# Designing a nanobody against an EthD family reductase

The target is an EthD family reductase from an Actinomycetes bacterium. Its site consists mainly of helices and loops, with hydrophobic side chains lying beside acidic ones.

Target sequence: MSKSMLLVLTNPVPGKEAEFEAWYEQQHVPEVLDIPGYVAASRWKKSHLVWPSGRPSVDQSRAALYTVEGDLEEAINALTSRVADGTIVLPDCIDIESIGITPYEFISDTE

Starting nanobody sequence: EVQLVESGGGLVQPGGSLRLSCTTSTSNFWLYSMGWYRQAPGKQRELVASISAPGDTNYADSMKGRFTISRDNARNTVFLEMNNLTTEDTAVYYCNAGFRLYSGKELDYWGQGTQVTVSS

Co-folded model of the target and the binder:
Amino acid sequence: MSKSMLLVLTNPVPGKEAEFEAWYEQQHVPEVLDIPGYVAASRWKKSHLVWPSGRPSVDQSRAALYTVEGDLEEAINALTSRVADGTIVLPDCIDIESIGITPYEFISDTE
Amino acid sequence: EVQLVESGGGLVQPGGSLRLSCTTSTSNFWLYSMGWYRQAPGKQRELVASISAPGDTNYADSMKGRFTISRDNARNTVFLEMNNLTTEDTAVYYCNAGFRLYSGKELDYWGQGTQVTVSS
């Protein structure tokens, strides 16, 4: 069984952080987990701490990691189709232009 | 904030063909519905063709069979292939990017347009 991860980096619109957190947790994550293949999710907030020697940093303050089982291309198409046809609707509390989504394929677990 | 740049317009003889391109500045092109509109002198802007984010197309009745809209998500580009052109197709053609928010509010972005002239 293939295993993949979808890393979704996002920003709330400034001043709408509370709305963003409520929407993401109460509506968006459940909607994504209803898609065949999306089996788990975790959400992360960017730390205020800066890596001492690193220069590059992502611009987004939020991350969602979705575990995907099965065909990754089908899972990607299923998500994008639901956004496009209005089954999953994005609110005005998310900054559309800074959304970054990167699929990753499994290599190994440690412990 | 989203910028749209059209290209590919020009002068063509009746019966000829042109391919218009529109490149967008968004990093999330996959979210947008794209469209081509046109405006002839003294007329209102009218829809020519649209293509939704997943690729579903819609054409104005008078354009069916002659025009084809397509999109290349990897290059953030939408195309309009125009065939069998007539003088009535002479207009400025505008690229549009649209996105509907949950509230029902629509975000619309427009290019500056490209001139298509069909003349012998």

Numbering runs sequentially along each chain rather than following an antibody scheme. All structures and binding effects here are computed predictions, not experimental findings.

At the start, the binder's CDR1 loop meets target T80, V83, I96, E97, I99 and I101. CDR2 rests on target A84, and CDR3 reaches target I96 and the loop from V89 to D92. Each variant changes the baseline, meaning the best binder so far, and is compared with it.

## Variant 1

Problem: A colleague expects T to H at position 26 with L to R at position 31 to weaken binding. Do you agree?

Solution: Yes, predicted binding is far weaker. In CDR1, T26 hydrogen-bonds to target E97, and L31 grazes target V83, I96 and I99. The variant has no reliable placement, so poor tolerance of a charge beside that hydrophobic patch is only a possible explanation.

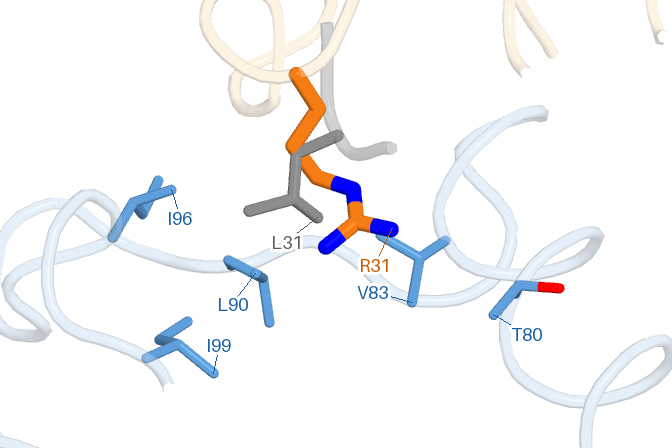
L to R at position 31, with the old side chain gray, the new one orange, and target T80, V83, L90, I96 and I99 blue. The close-ups each come from a single predicted structure, whose polar contacts are dashed; the discussion ignores those that don't recur across predictions.

## Variant 2

Problem: In what direction, if any, does K to R at position 105 move binding?

Solution: Predicted binding stays about level. This CDR3 lysine has no lasting contact, whereas arginine forms a salt bridge with target D92. The pairing brings no clear benefit, and K105 stays.

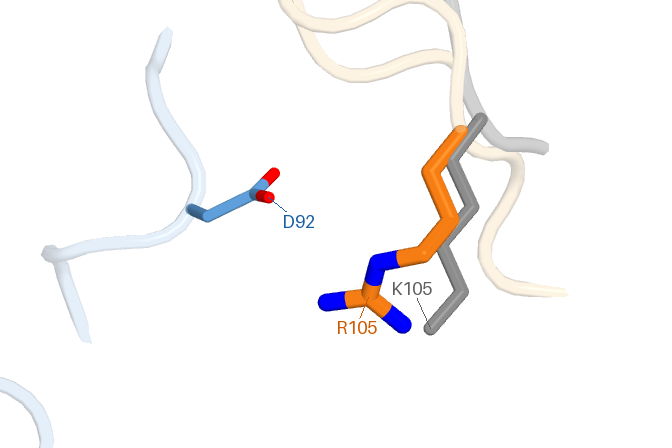
K to R at position 105, with target D92.

## Variant 3

Problem: Briefly, what does L to F at position 101 do to binding?

Solution: It greatly improves predicted binding and joins the baseline. In CDR3, leucine touches target D92, while phenylalanine spans target P91, D92 and I96. Binder Y32 and L107 also gain contact with target I96, and binder K105 with target D92. The broader ring probably fills this surface better, outweighing binder Y102's lost contact with target P91 and lost backbone hydrogen bond to target L90.

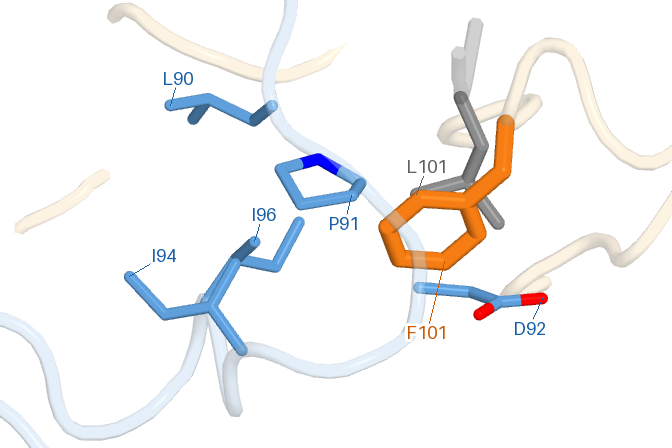
L to F at position 101, with target L90, P91, D92, I94 and I96.

## Variant 4

Problem: True or false: P to Y at position 54 with L to M at position 107 leaves binding about equal.

Solution: False; modelled binding is weaker. In CDR2, tyrosine keeps proline's contact with target A84 and adds D85. In CDR3, methionine meets target I96 as leucine does. Binder Y102 regains its backbone bond, but binder L31 loses target L90 and binder S103 loses a hydrogen bond to target D92, which may explain the decline.

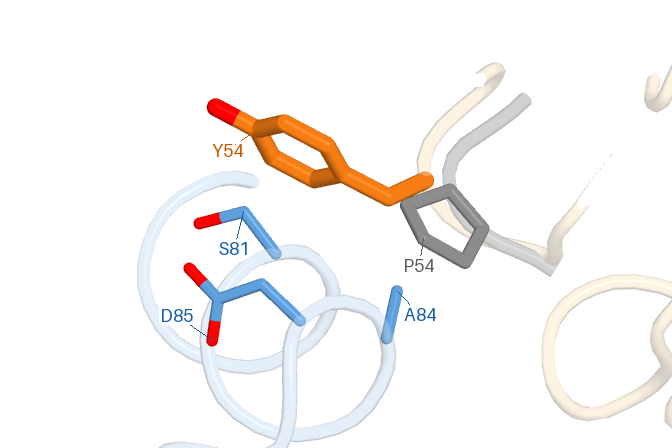
P to Y at position 54, with target S81, A84 and D85.

## Variant 5

Problem: Is a colleague right that A to P at position 53 with P to A at position 54 weakens binding?

Solution: No, predicted binding is stronger, and both changes carry forward. Both CDR2 positions still touch target A84, and A54 adds target D85, while binder K105 leaves target D92. Shifting the rigid proline may shape the loop better, though neither change can be credited alone.

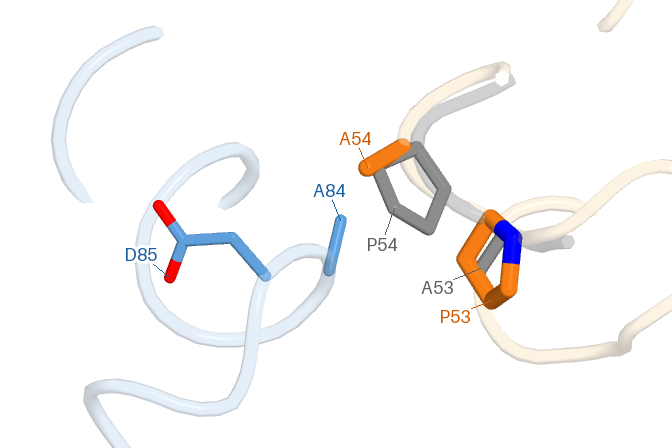
A to P at position 53 and P to A at position 54, with target A84 and D85.

## Variant 6

Problem: Which way, if any, does binding move with Y to S at position 32 and P to S at position 53?

Solution: Sharply downward, in the prediction. Baseline Y32 lies against target I96 and E97 and hydrogen-bonds to the latter, while P53 touches target A84. Small polar serines probably cannot replace that packing, but the variant's placement is too uncertain to tell.

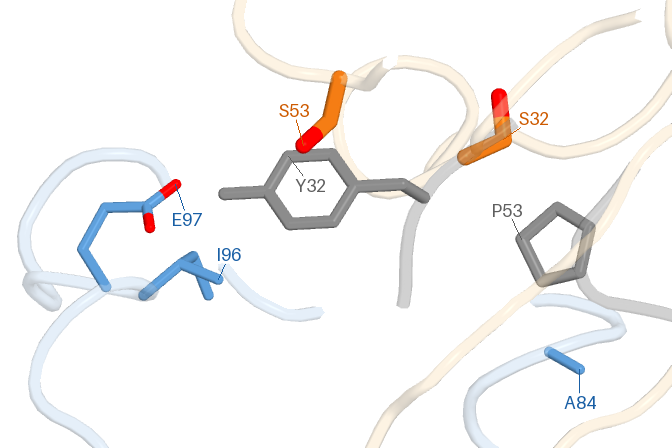
Y to S at position 32 and P to S at position 53, with target A84, I96 and E97.

## Variant 7

Problem: In short, how does N to I at position 28 affect binding?

Solution: It severely impairs predicted binding. This CDR1 asparagine hydrogen-bonds to the backbone of target I96, E97 and I99. Isoleucine touches the same residues, but its side chain cannot form those bonds, which likely explains the drop. Binder Y32 also loses its bond to target E97, although binder S27 gains one to the backbone of target I99.

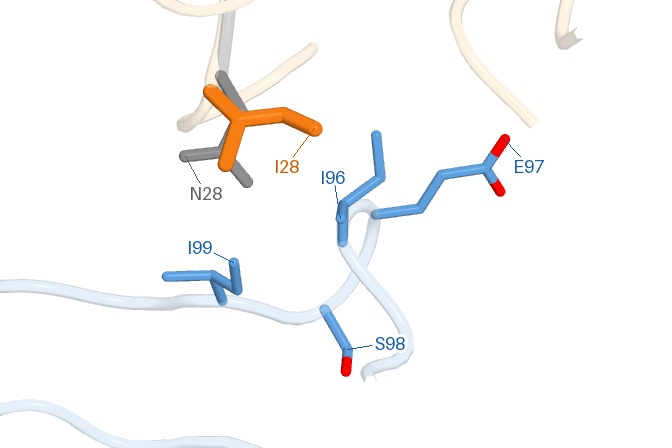
N to I at position 28, with target I96, E97, S98 and I99.

## Variant 8

Problem: True or false: a variant with Y to F at position 32 and A to K at position 54 roughly matches the baseline.

Solution: False; it is predicted to bind far worse, and in a different orientation. Position 32 loses its hydroxyl and moves from target I96 and E97 to A84. Position 54 leaves target A84 and D85 for a salt bridge with E97. Either change could drive the rearrangement.

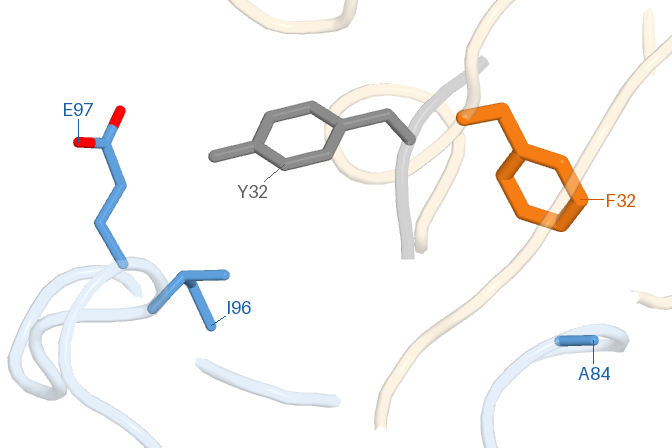
Y to F at position 32, with target A84, I96 and E97.

## Variant 9

Problem: A colleague suspects that F to M at position 99 with Y to K at position 102 lowers affinity. Does it?

Solution: No, predicted affinity rises, and both CDR3 changes enter the baseline. Methionine keeps phenylalanine's contact with target I96. Whereas Y102 has no stable contact, lysine hydrogen-bonds to target Q27, touches V89 and pairs backbones with L90, plausibly anchoring the loop. Binder K105 returns to target D92, near the similarly charged target K16, and binder N28 loses packing against target I99. Neither change is tested alone.

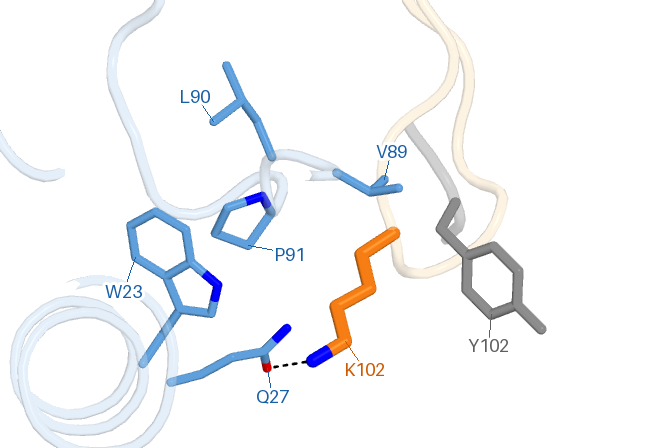
Y to K at position 102, with target W23, Q27, V89, L90 and P91.

## Variant 10

Problem: Where, if anywhere, do T to Y at position 26 and P to I at position 53 take binding?

Solution: Downward, as modelled. Tyrosine replaces threonine's hydrogen bond to target E97 with packing, and isoleucine keeps proline's contact with target A84. Binder Y32 also loses its bond to E97, and binder A54 leaves A84. These losses seem to outweigh new contacts from binder V2, N28 and M99.

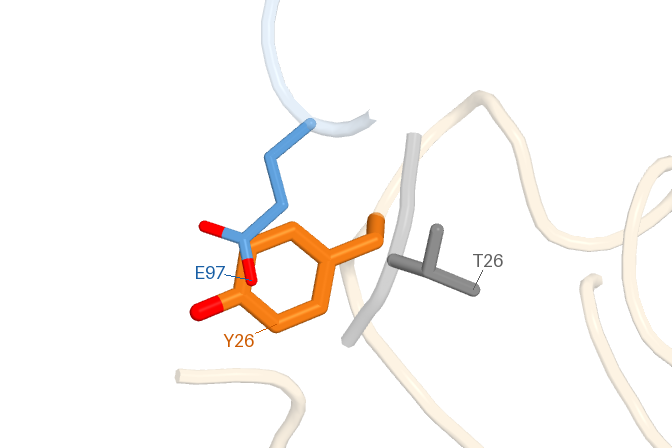
T to Y at position 26, with target E97.

## Variant 11

Problem: Briefly, what follows from T to Y at position 26 with L to F at position 31?

Solution: Predicted binding falls steeply. Position 26 loses its hydrogen bond and only brushes target E97. Position 31 expands from target L90 to V83 and I99 as well. The extra packing may crowd CDR1, or simply fail to repay the lost bond.

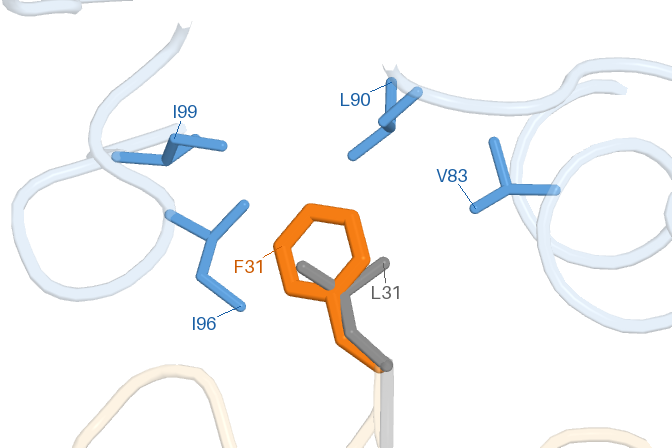
L to F at position 31, with target V83, L90, I96 and I99.

## Variant 12

Problem: True or false: P to M at position 53 leaves binding about equal.

Solution: True, according to the prediction, so P53 stays. Methionine keeps the contact with target A84 and also reaches V83, suggesting room for a longer hydrophobic side chain but little reward.

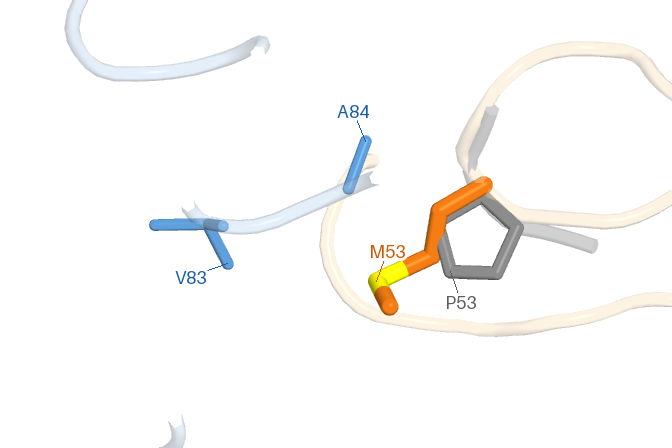
P to M at position 53, with target V83 and A84.

## Variant 13

Problem: A colleague thinks K to R at position 105 weakens the current baseline's binding. What is your view?

Solution: Predicted binding is comparable, and lysine remains. Arginine turns packing against target D92 into a salt bridge but is still near the positive target K16. As in variant 2, the bridge adds little, perhaps because water competes for both charges.

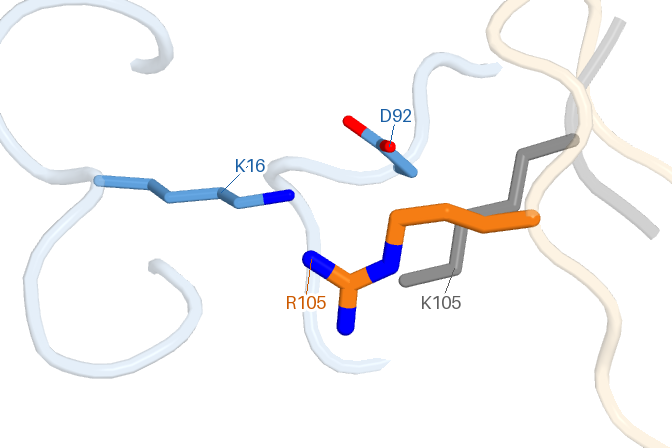
K to R at position 105, with target K16 and D92.

## Variant 14

Problem: In what direction, if any, does M to L at position 34 shift binding?

Solution: Computed binding holds about steady, so M34 stays. Neither hydrophobic side chain at this CDR1 position consistently touches the target.

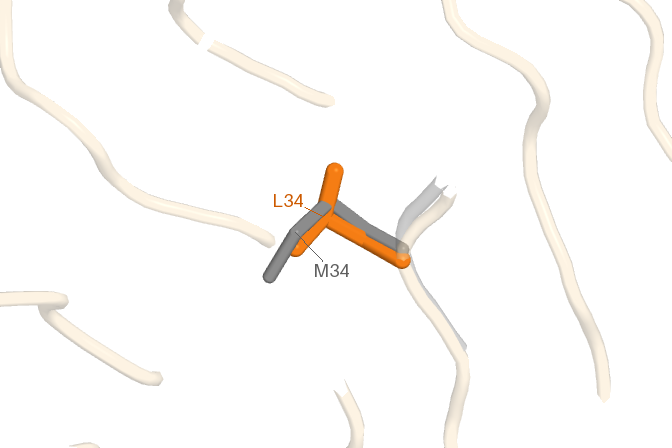
M to L at position 34, with no target residue near enough to draw.

## Variant 15

Problem: In brief, how do A to I at position 54 and F to W at position 101 affect binding?

Solution: They impair predicted binding. The larger residues keep the same target partners: A84 for isoleucine, and P91, D92 and I96 for tryptophan. Binder L31 gains target I96 and binder K102 gains target P91, while binder K105 leaves target D92 and K16. These contacts do not clearly explain the decline.

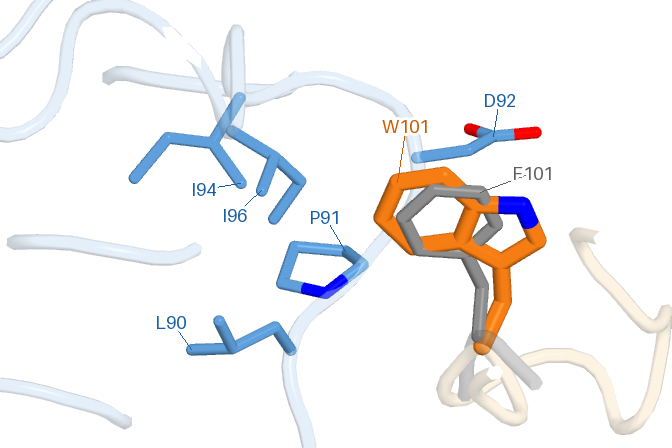
F to W at position 101, with target L90, P91, D92, I94 and I96.

## Variant 16

Problem: True or false: a variant with L to D at position 31 and F to I at position 101 binds about as well as the baseline.

Solution: False; predicted binding is far worse, with no dependable placement. Baseline L31 touches target L90, and F101 covers target P91, D92 and I96. A charge beside hydrophobic residues and the loss of the ring could both contribute.

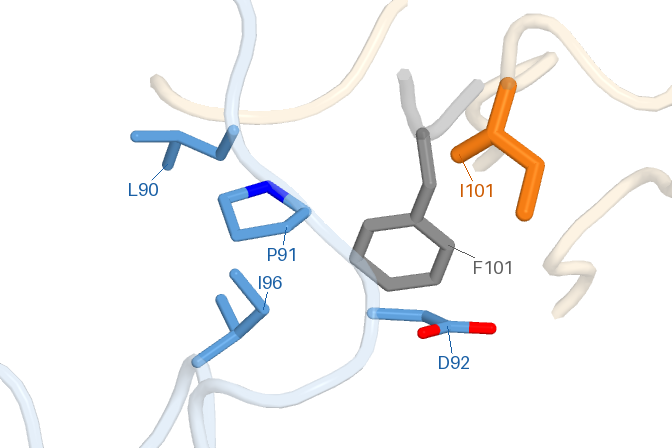
F to I at position 101, overlaid on the baseline's pose, with target L90, P91, D92 and I96.

## The resulting design

The best design is variant 9, which includes the changes from variants 3 and 5 and so carries P53, A54, M99, F101 and K102. It is predicted to bind far better than the start, with a confidently modelled interface.

Final sequence: EVQLVESGGGLVQPGGSLRLSCTTSTSNFWLYSMGWYRQAPGKQRELVASISPAGDTNYADSMKGRFTISRDNARNTVFLEMNNLTTEDTAVYYCNAGMRFKSGKELDYWGQGTQVTVSS

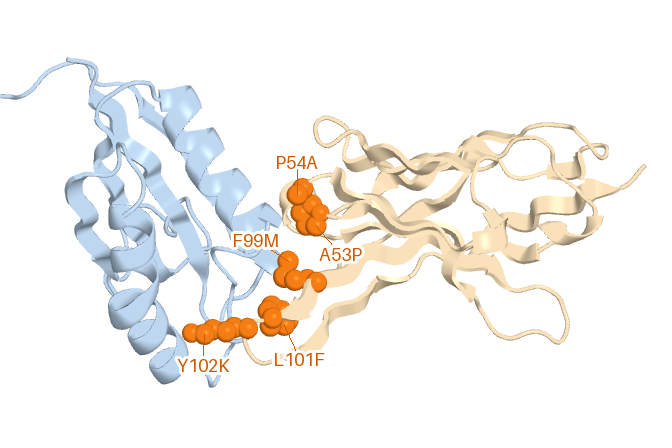
The final complex, with the target pale blue, the binder pale orange and side chains that differ from the start as orange spheres.

## What this target wants

In CDR1, the predictions favor hydrogen-bond donors: T26 and Y32 for target E97, and N28 for the nearby target backbone. Beside them, hydrophobic W30 and L31 cover target T80, V83 and L90. In CDR2, they favor proline or methionine at position 53 with alanine at 54, against target A84.

In CDR3, the clearest preference is F101 across target P91, D92 and I96. M99 and K102 are favored as a pair, supplying packing and hydrogen bonds, while position 105 accepts lysine or arginine.

The predictions discourage trading CDR1 hydrogen bonds for bulk, most clearly at position 28. Charge at 31, large side chains at 54, and tryptophan or isoleucine at 101 also look unfavorable, though each appears only alongside another change.